# Mutating a nanobody against an actinomycete N-acetyltransferase

The target was an N-acetyltransferase from Actinomycetes, possibly a single domain of a larger protein.

Target sequence: MTSQGTEESGTSDVSVTNDEAGQQYTASLDGESVGTAAYERSGDSIVFTHTVVEPAAEGRGVGSALVRHALDEAREQQLTVVPKCQFVAAYIERHPEYQDLTN

Starting nanobody: DVQLQESGGGSVQAGGSLTLSCTASGLTDGEPGMGWYRQAPGKERELIATITRRGRAYYKDSVQGRFIITRDNTGDNTKSTVTLQMNRLKPEDTAVYYCNTLDLDEERNTWGQGTRVTVSS

Backbone model:
Amino acid sequence: MTSQGTEESGTSDVSVTNDEAGQQYTASLDGESVGTAAYERSGDSIVFTHTVVEPAAEGRGVGSALVRHALDEAREQQLTVVPKCQFVAAYIERHPEYQDLTN
Amino acid sequence: DVQLQESGGGSVQAGGSLTLSCTASGLTDGEPGMGWYRQAPGKERELIATITRRGRAYYKDSVQGRFIITRDNTGDNTKSTVTLQMNRLKPEDTAVYYCNTLDLDEERNTWGQGTRVTVSS
């Protein structure tokens, strides 16, 4: 019986922040940087140019957490997303709720 | 296991065209990204074009309007052919071009062996 204890959140051990000075979102696990999603702002557009997940953190949802956070913020700020990096483009294709952010 | 094989590289004069092809097999289910990277002498490998399974393409600014990526998923979902039509080639396009897939869940890239493109002035 697994109905007890399901309140734990398995949704994120990954913390994502926007380093605006560096023009990148940064993902951390236990205070260690494990990935980044670099971008360039152009008017009302945000162009994602590069997504990196540290090899030791691969397969742990770091890239997805980065991109989900970035896309949610882009929606809130009413930005158009231009996915000029492979990870963001693939993520949007798998998660079509973000498709309307692209042209 | 994903296997990638590039072809179509060679030498061409500036202003010319080349078509690169990549055959992929062993693709897993899901929506792996596929694309082309290139590495010029002394430079880091850079993404120049990517295409999703549904055919949505994105390009690096330096090749936008000159290069066209297409993808044909003929057969089952484990195989794909990706083509890069390169037009109005410039000497700065000289590089080794690599076909690539991205596994979104494993967050891992697979690379082909590369095909060399040389553009002479």
């Amino acid at each position: 019986m697994t109905s007890q204890g399901t309140e734990e959140s398995g949704t994120s051990d990954v913390s994502v922040t926007n380093d605006e000075a560096g023009q990148q979102y940064t993902a951390s696990l236990d205070g260690e940087s494990v990935g980044t999603a670099a971008y360039e702002r152009s008017g009302d557009s945000i162009v994602f140019t590069h997504t990196v997940v540290e090899p030791a953190a691969e397969g742990r949802g770091v890239g997805s957490a980065l991109v989900r956070h970035a896309l949610d913020e882009a929606r809130e700020q009413q930005l158009t997303v231009v996915p000029k990096c492979q990870f963001v483009a693939a993520y949007i294709e798998r998660h079509p709720e973000y498709q309307d952010l692209t042209n | 296991d994903v296997q990638l094989q590039e072809s179509g590289g060679g030498s061409v004069q500036a202003g010319g065209s080349l078509t690169l092809s990549c055959t992929a097999s062993g693709l897993t289910d899901g929506e792996p990204g596929m694309g082309w990277y290139r590495q010029a002498p002394g430079k880091e490998r850079e993404l120049i074009a990517t295409i999703t399974r549904r055919g949505r393409a994105y390009y690096k600014d330096s090749v936008q309007g000159r290069f066209i990526i297409t993808r044909d998923n003929t057969g089952d979902n484990t195989k794909s052919t990706v083509t890069l039509q390169m037009n109005r080639l410039k000497p700065e396009d000289t590089a080794v071009y690599y076909c690539n897939t991205l596994d979104l869940d494993e967050e891992r890239n697979t690379w082909g062996q590369g095909t060399r493109v040389t553009v002479s002035s």

The site comprised the target's helical stretch from Q86 to R94, the P83–C85 segment before it, and a glycine-rich loop around G59. Numbering runs sequentially along each chain, with no antibody scheme applied. All structures and binding effects described here were computed, and none was measured. Each mutant was made from the parent, meaning the best nanobody up to that point.

## 1. L104K

L104, in CDR3, packed against target F87, A90, Y91 and R94. Under L104K, predicted affinity fell sharply, and the parent was kept. The mutant had no reliable docked position. Lysine probably suited this spot poorly because it brought a positive charge onto a largely nonpolar patch beside an arginine.

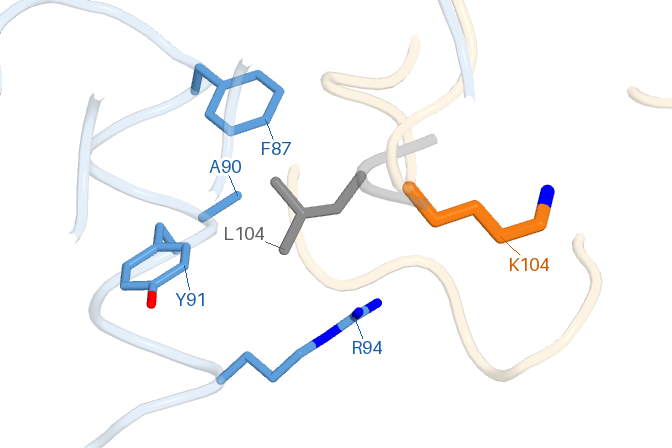
L104K laid onto the parent's pose near F87, A90, Y91 and R94, with the old side chain gray, the new one orange and target residues blue. Throughout, dashed lines are the polar contacts of just the one model drawn; a bond that most other predictions lack is treated as absent in the text.

## 2. G33A

G33, in CDR1, only grazed target Q86 and A90. Scoring G33A suggested better binding, and it became the parent. The new alanine and its neighbor P32 both packed on target A90, although the nanobody's Y37 lost its hydrogen bond to target Q86. The methyl group probably filled a small gap against the helix.

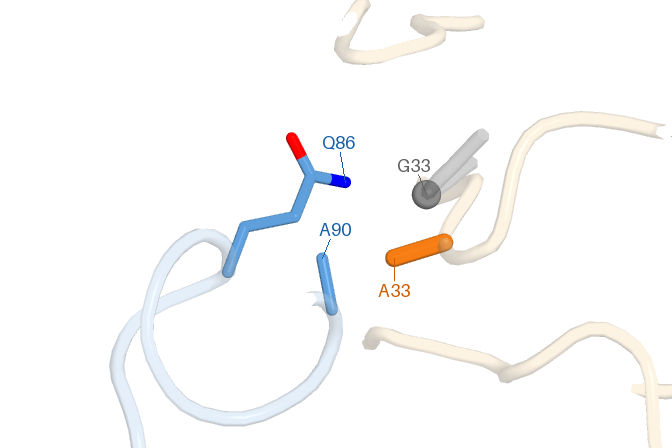
G33A beside target Q86 and A90.

## 3. G35L

G35, also in CDR1, made marginal contact with target Q86. For the G35L mutant, modelled binding deteriorated severely, and it was discarded. No dependable complex emerged. The likeliest explanation was that a leucine side chain took up space that target Q86 needed.

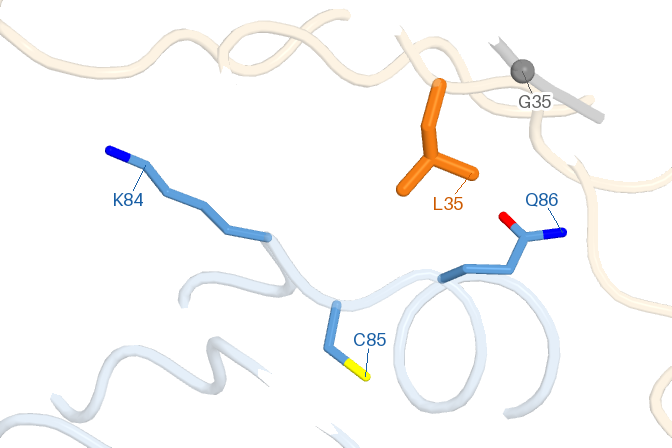
G35L with target K84, C85 and Q86.

## 4. E107D + R108I

In CDR3, E107 lay against target V53, G61 and F87 and hydrogen-bonded to the backbone of G59, V62 and G63. R108 formed a salt bridge with target E58. Under E107D + R108I, computed affinity went down, so neither was retained.

The shorter aspartate still bonded to target G59 and G63 but lost V62, while isoleucine packed on E58 with no charge to pair with it. Either loss could have accounted for the decline.

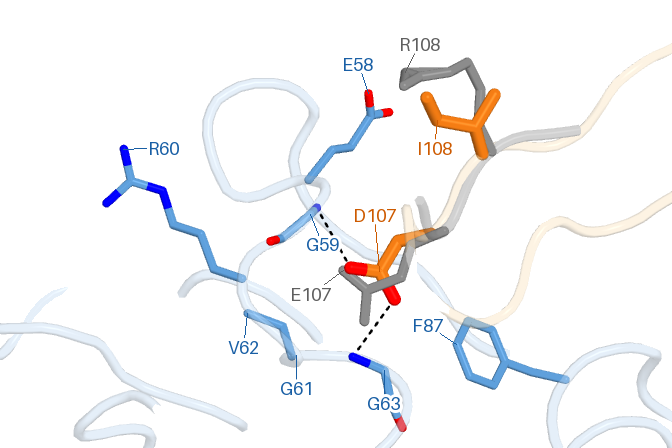
E107D + R108I against target residues E58 to G63 and F87.

## 5. E31Q

E31, in CDR1, had no persistent target contact, though in the starting model it lay near the similarly charged target E93. Scoring E31Q suggested stronger binding, and it was carried forward. Glutamine made no lasting contact either, but the nanobody's D29 gained a backbone hydrogen bond to target R94. Removing the charge may have eased repulsion and let the loop settle closer.

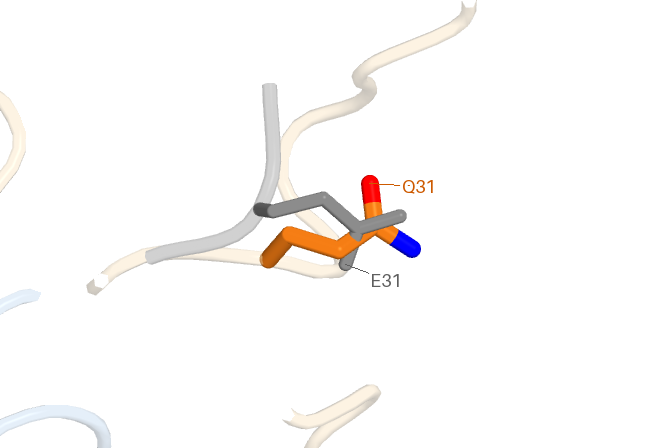
E31Q, with no target residue near enough to draw.

## 6. D29T

D29, in CDR1, hydrogen-bonded through its backbone to target R94. For the D29T mutant, predicted binding was essentially unchanged, and the parent stayed. Threonine made the same bond, as one would expect of an interaction that did not use the side chain.

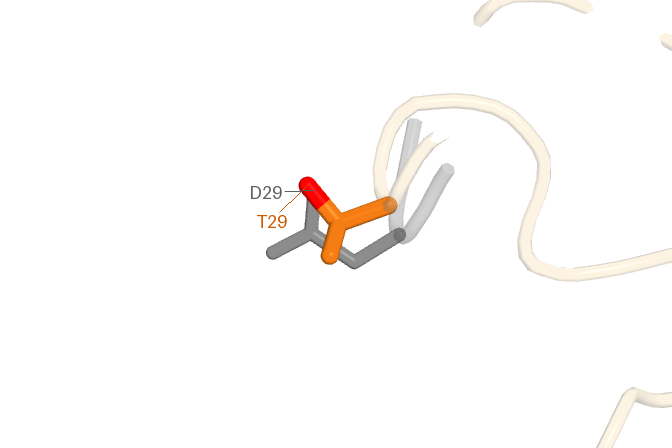
D29T, with no target residue within drawing range.

## 7. P32L + L102T + D105I + E107L

P32 in CDR1 rested on target A90 and E93. In CDR3, L102 packed on target Q86 and F87, D105 paired with target R94, and E107 bonded to the glycine-rich loop's backbone. Under these four mutations, predicted affinity dropped steeply, and all were set aside.

The mutant could not be placed with confidence. Isoleucine and leucine could not replace the polar interactions of the two carboxylates, a plausible cause, though no single mutation could be blamed.

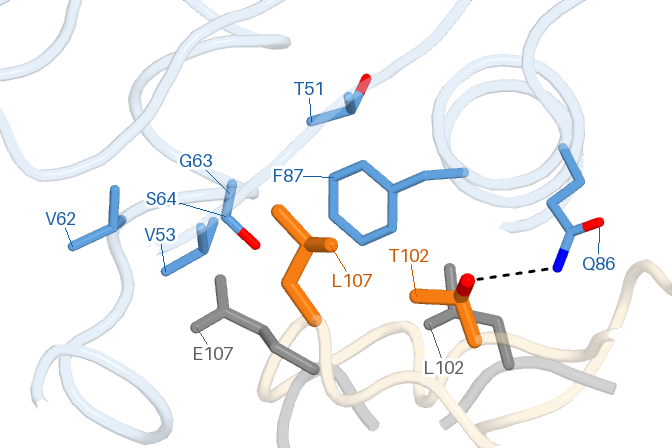
E107L and L102T among target residues including V53, V62, G63, Q86 and F87.

## 8. M34I + T52V

M34 in CDR1 brushed target Q86, while T52 in CDR2 packed on target E93 and hydrogen-bonded to it. Scoring M34I + T52V suggested improved binding, and both entered the parent.

Isoleucine remained peripheral. Valine gave up the hydrogen bond but packed on target A89 as well as E93. Elsewhere, the nanobody's Y37 regained its bond to target Q86, R56 bonded to the backbone of target N103, and L102 lost contact with Q86. Replacing a hydroxyl with a methyl may have suited the helix face, but the two mutations were not tested apart.

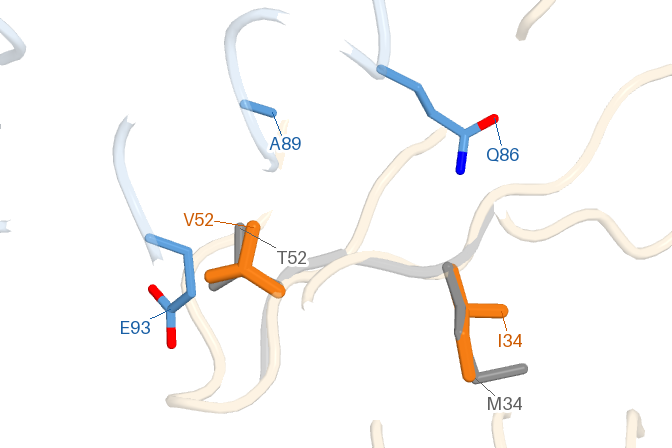
T52V + M34I with target Q86, A89 and E93.

## 9. L104P

L104 still sat on target F87, A90, Y91 and R94. For the L104P mutant, computed binding deteriorated greatly, and leucine stayed. Proline touched the same residues, and the nanobody's D103 gained a salt bridge to target R94. However, E106 lost its backbone bond to target G59, and R108 its salt bridge to target E58. The constrained proline backbone probably disturbed the rest of CDR3.

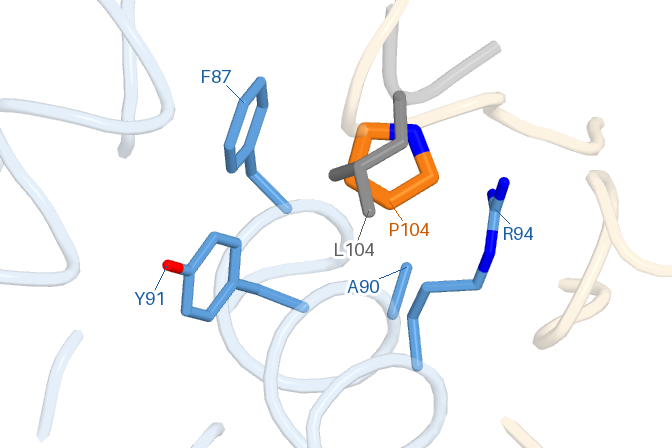
L104P against target F87, A90, Y91 and R94.

## 10. V52D

V52 packed on target A89 and E93. Under V52D, predicted affinity went down a long way, so valine was kept. Aspartate lost A89, and the nanobody's R54 lost its packing and backbone bond to target E93. A new salt bridge from the nanobody's R53 to E93 evidently did not compensate. Placing a carboxylate against a glutamate was the likely problem.

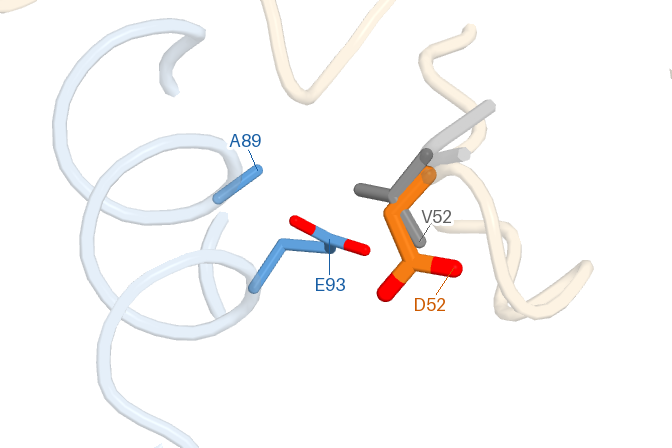
V52D beside target A89 and E93.

## 11. D29Q + A33V + Y58K + L104F

D29 made its backbone bond to target R94, A33 touched target A90, Y58 in CDR2 lay on target P83 and A89, and L104 occupied the patch around target Y91. Scoring this combination suggested much poorer binding, and it was dropped.

No credible binding mode was found. Valine and phenylalanine may have crowded the helix, and lysine put a charge on a nonpolar surface, but these effects could not be separated.

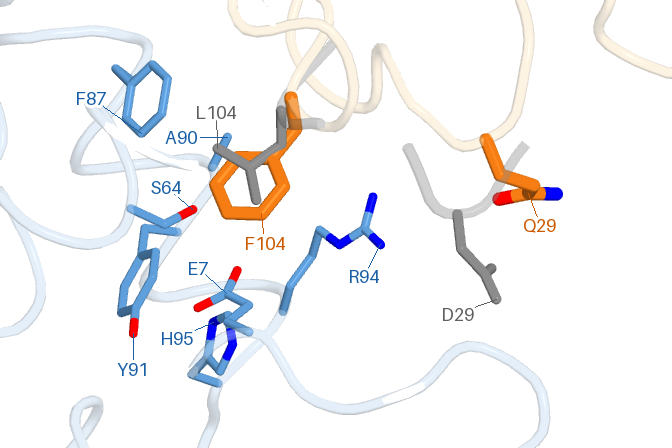
L104F and D29Q with target residues including F87, A90, Y91 and R94.

## 12. G30S + R56F + Y58V + L102V

G30 in CDR1 skimmed target R94. In CDR2, R56 touched target Q99 and bonded to the backbone of N103, while Y58 covered target P83 and A89. L102 packed on target F87. For this mutant, predicted binding improved, and all four mutations were adopted.

Serine stayed marginal. F56 packed on target P83 and T102, V58 kept P83, and V102 reached both Q86 and F87. Target Q86 lost its bond to the nanobody's Y37 but gained one to T50 and a backbone bond with N100. The smaller residue at 58 may have made room for the ring at 56, although the gain belonged to the set as a whole.

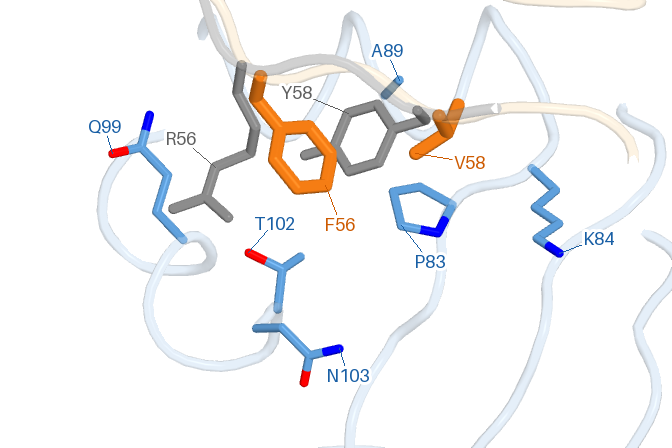
R56F and Y58V near target residues including P83, A89, Q99 and T102.

## 13. P32V + F56S + L104F + E106S

P32 contacted target A90 and E93, F56 lay on target P83 and T102, L104 held its helical patch, and E106 in CDR3 bonded backbone to backbone with target G59. Under these mutations, modelled affinity fell heavily, and the parent stood.

V32 added contact with target R94, and S106 preserved the backbone bond. S56, however, had no stable contact, and F104 touched target S64 in place of R94. Lost packing at 56 and a poorer fit at 104 were both plausible causes.

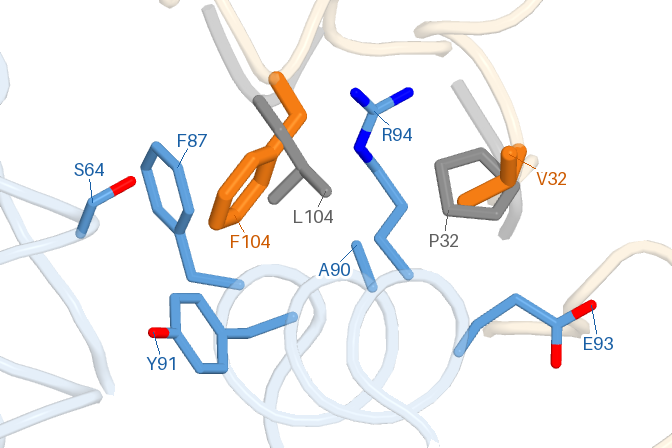
L104F and P32V with target S64, F87, A90, Y91, E93 and R94.

## 14. G35Y

By now G35 made a backbone hydrogen bond to target Q86. Scoring G35Y suggested far weaker binding, so glycine remained. As with leucine here, the complex could not be modelled reliably, which pointed again to a lack of room for a large side chain.

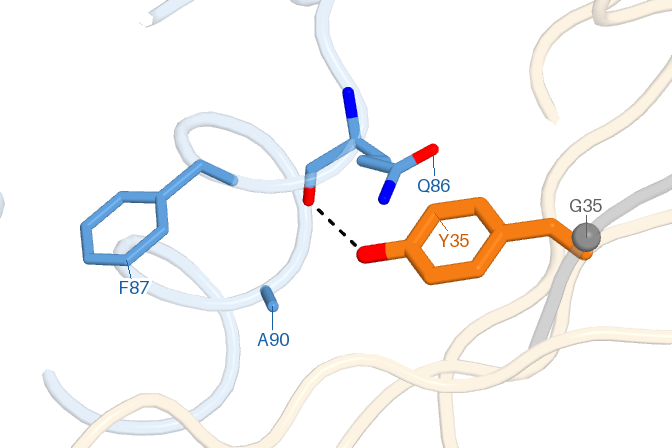
G35Y with target Q86, F87 and A90.

## 15. P32D + A33Q + Y59H + L104D

P32 packed on target A90 and E93, A33 on target Q86 and A90, and L104 on the patch around target Y91. Y59 in CDR2 only glanced off target K84. For this mutant, computed binding deteriorated drastically, and nothing was kept.

It had no trustworthy docked structure. Three nonpolar contacts had turned polar at once, including an aspartate near target E93, and any of them might have contributed.

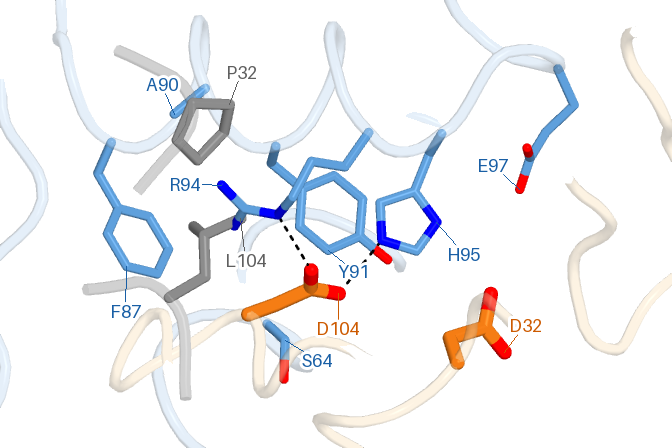
L104D and P32D with target residues including F87, A90, Y91 and R94.

## 16. L104H

The parent's L104 contacted target F87, A90, Y91 and R94. Under L104H, predicted affinity dropped substantially, and the mutation was rejected. Histidine touched the same residues, but the nanobody's N100 lost its backbone bond to target Q86, V102 lost Q86, and F56 lost target T102. The flat, polar ring probably fitted less well and shifted the interface.

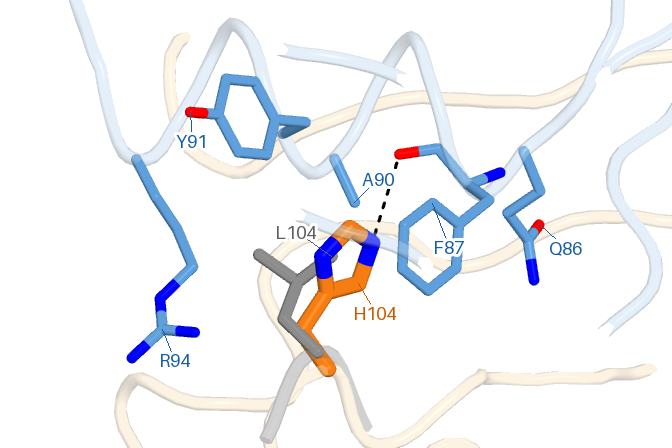
L104H with target Q86, F87, A90, Y91 and R94.

## 17. L104E

The starting point was again L104 on target F87, A90, Y91 and R94. Scoring L104E suggested poorer binding, though by less than the other single mutations here, and the parent was retained. Glutamate lost target A90 but formed a salt bridge with R94. That pairing probably repaid part of the cost of putting a charge on the nonpolar patch.

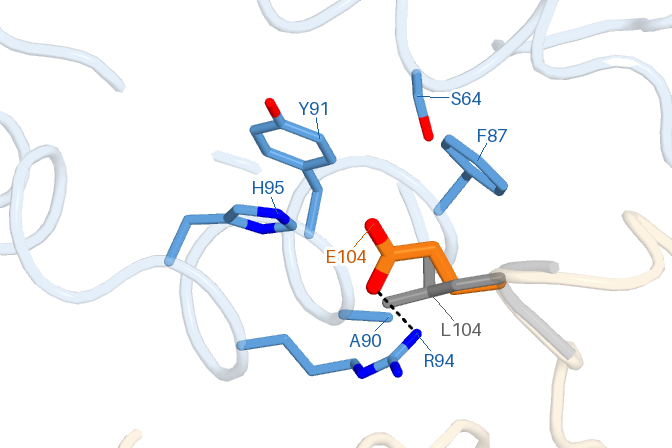
L104E with target residues including F87, A90, Y91 and R94.

## What the predictions favored

The best design overall was mutant 12, carrying G30S + E31Q + G33A + M34I + T52V + R56F + Y58V + L102V. Its interface was modelled with confidence, and it was predicted to bind far better than the starting nanobody.

Final nanobody: DVQLQESGGGSVQAGGSLTLSCTASGLTDSQPAIGWYRQAPGKERELIATIVRRGFAVYKDSVQGRFIITRDNTGDNTKSTVTLQMNRLKPEDTAVYYCNTVDLDEERNTWGQGTRVTVSS

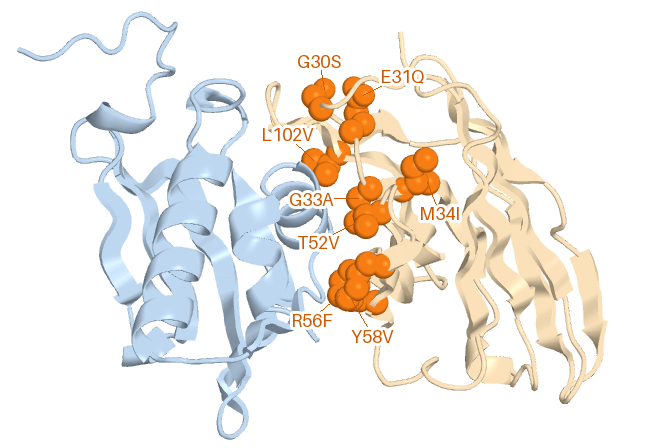
The final complex, with the target pale blue, the nanobody pale orange and side chains that differ from the start as orange spheres.

The predictions favored closely fitting nonpolar side chains along the target helix. Leucine at nanobody position 104, against target F87, A90, Y91 and R94, outperformed every replacement tried. Alanine at 33 suited target A90, and valine at 52 suited A89 and E93. Glycine at 35 appeared to leave room for target Q86, which hydrogen-bonded with the nanobody's G35, T50 and N100. F56 and V58 on target P83, and V102 on target Q86 and F87, were favored only as part of a group.

Around this core, the best model kept salt bridges from nanobody R54, D61, D105 and R108 to target E93, K84, R94 and E58, respectively. The nanobody's E107 held the backbone of the glycine-rich loop. None of these residues was mutated alone, so their individual worth remained uncertain.

The predictions argued against bulk at nanobody position 35, against charge, rings or proline at 104, and against acidic side chains near target E93, as at positions 31 and 52.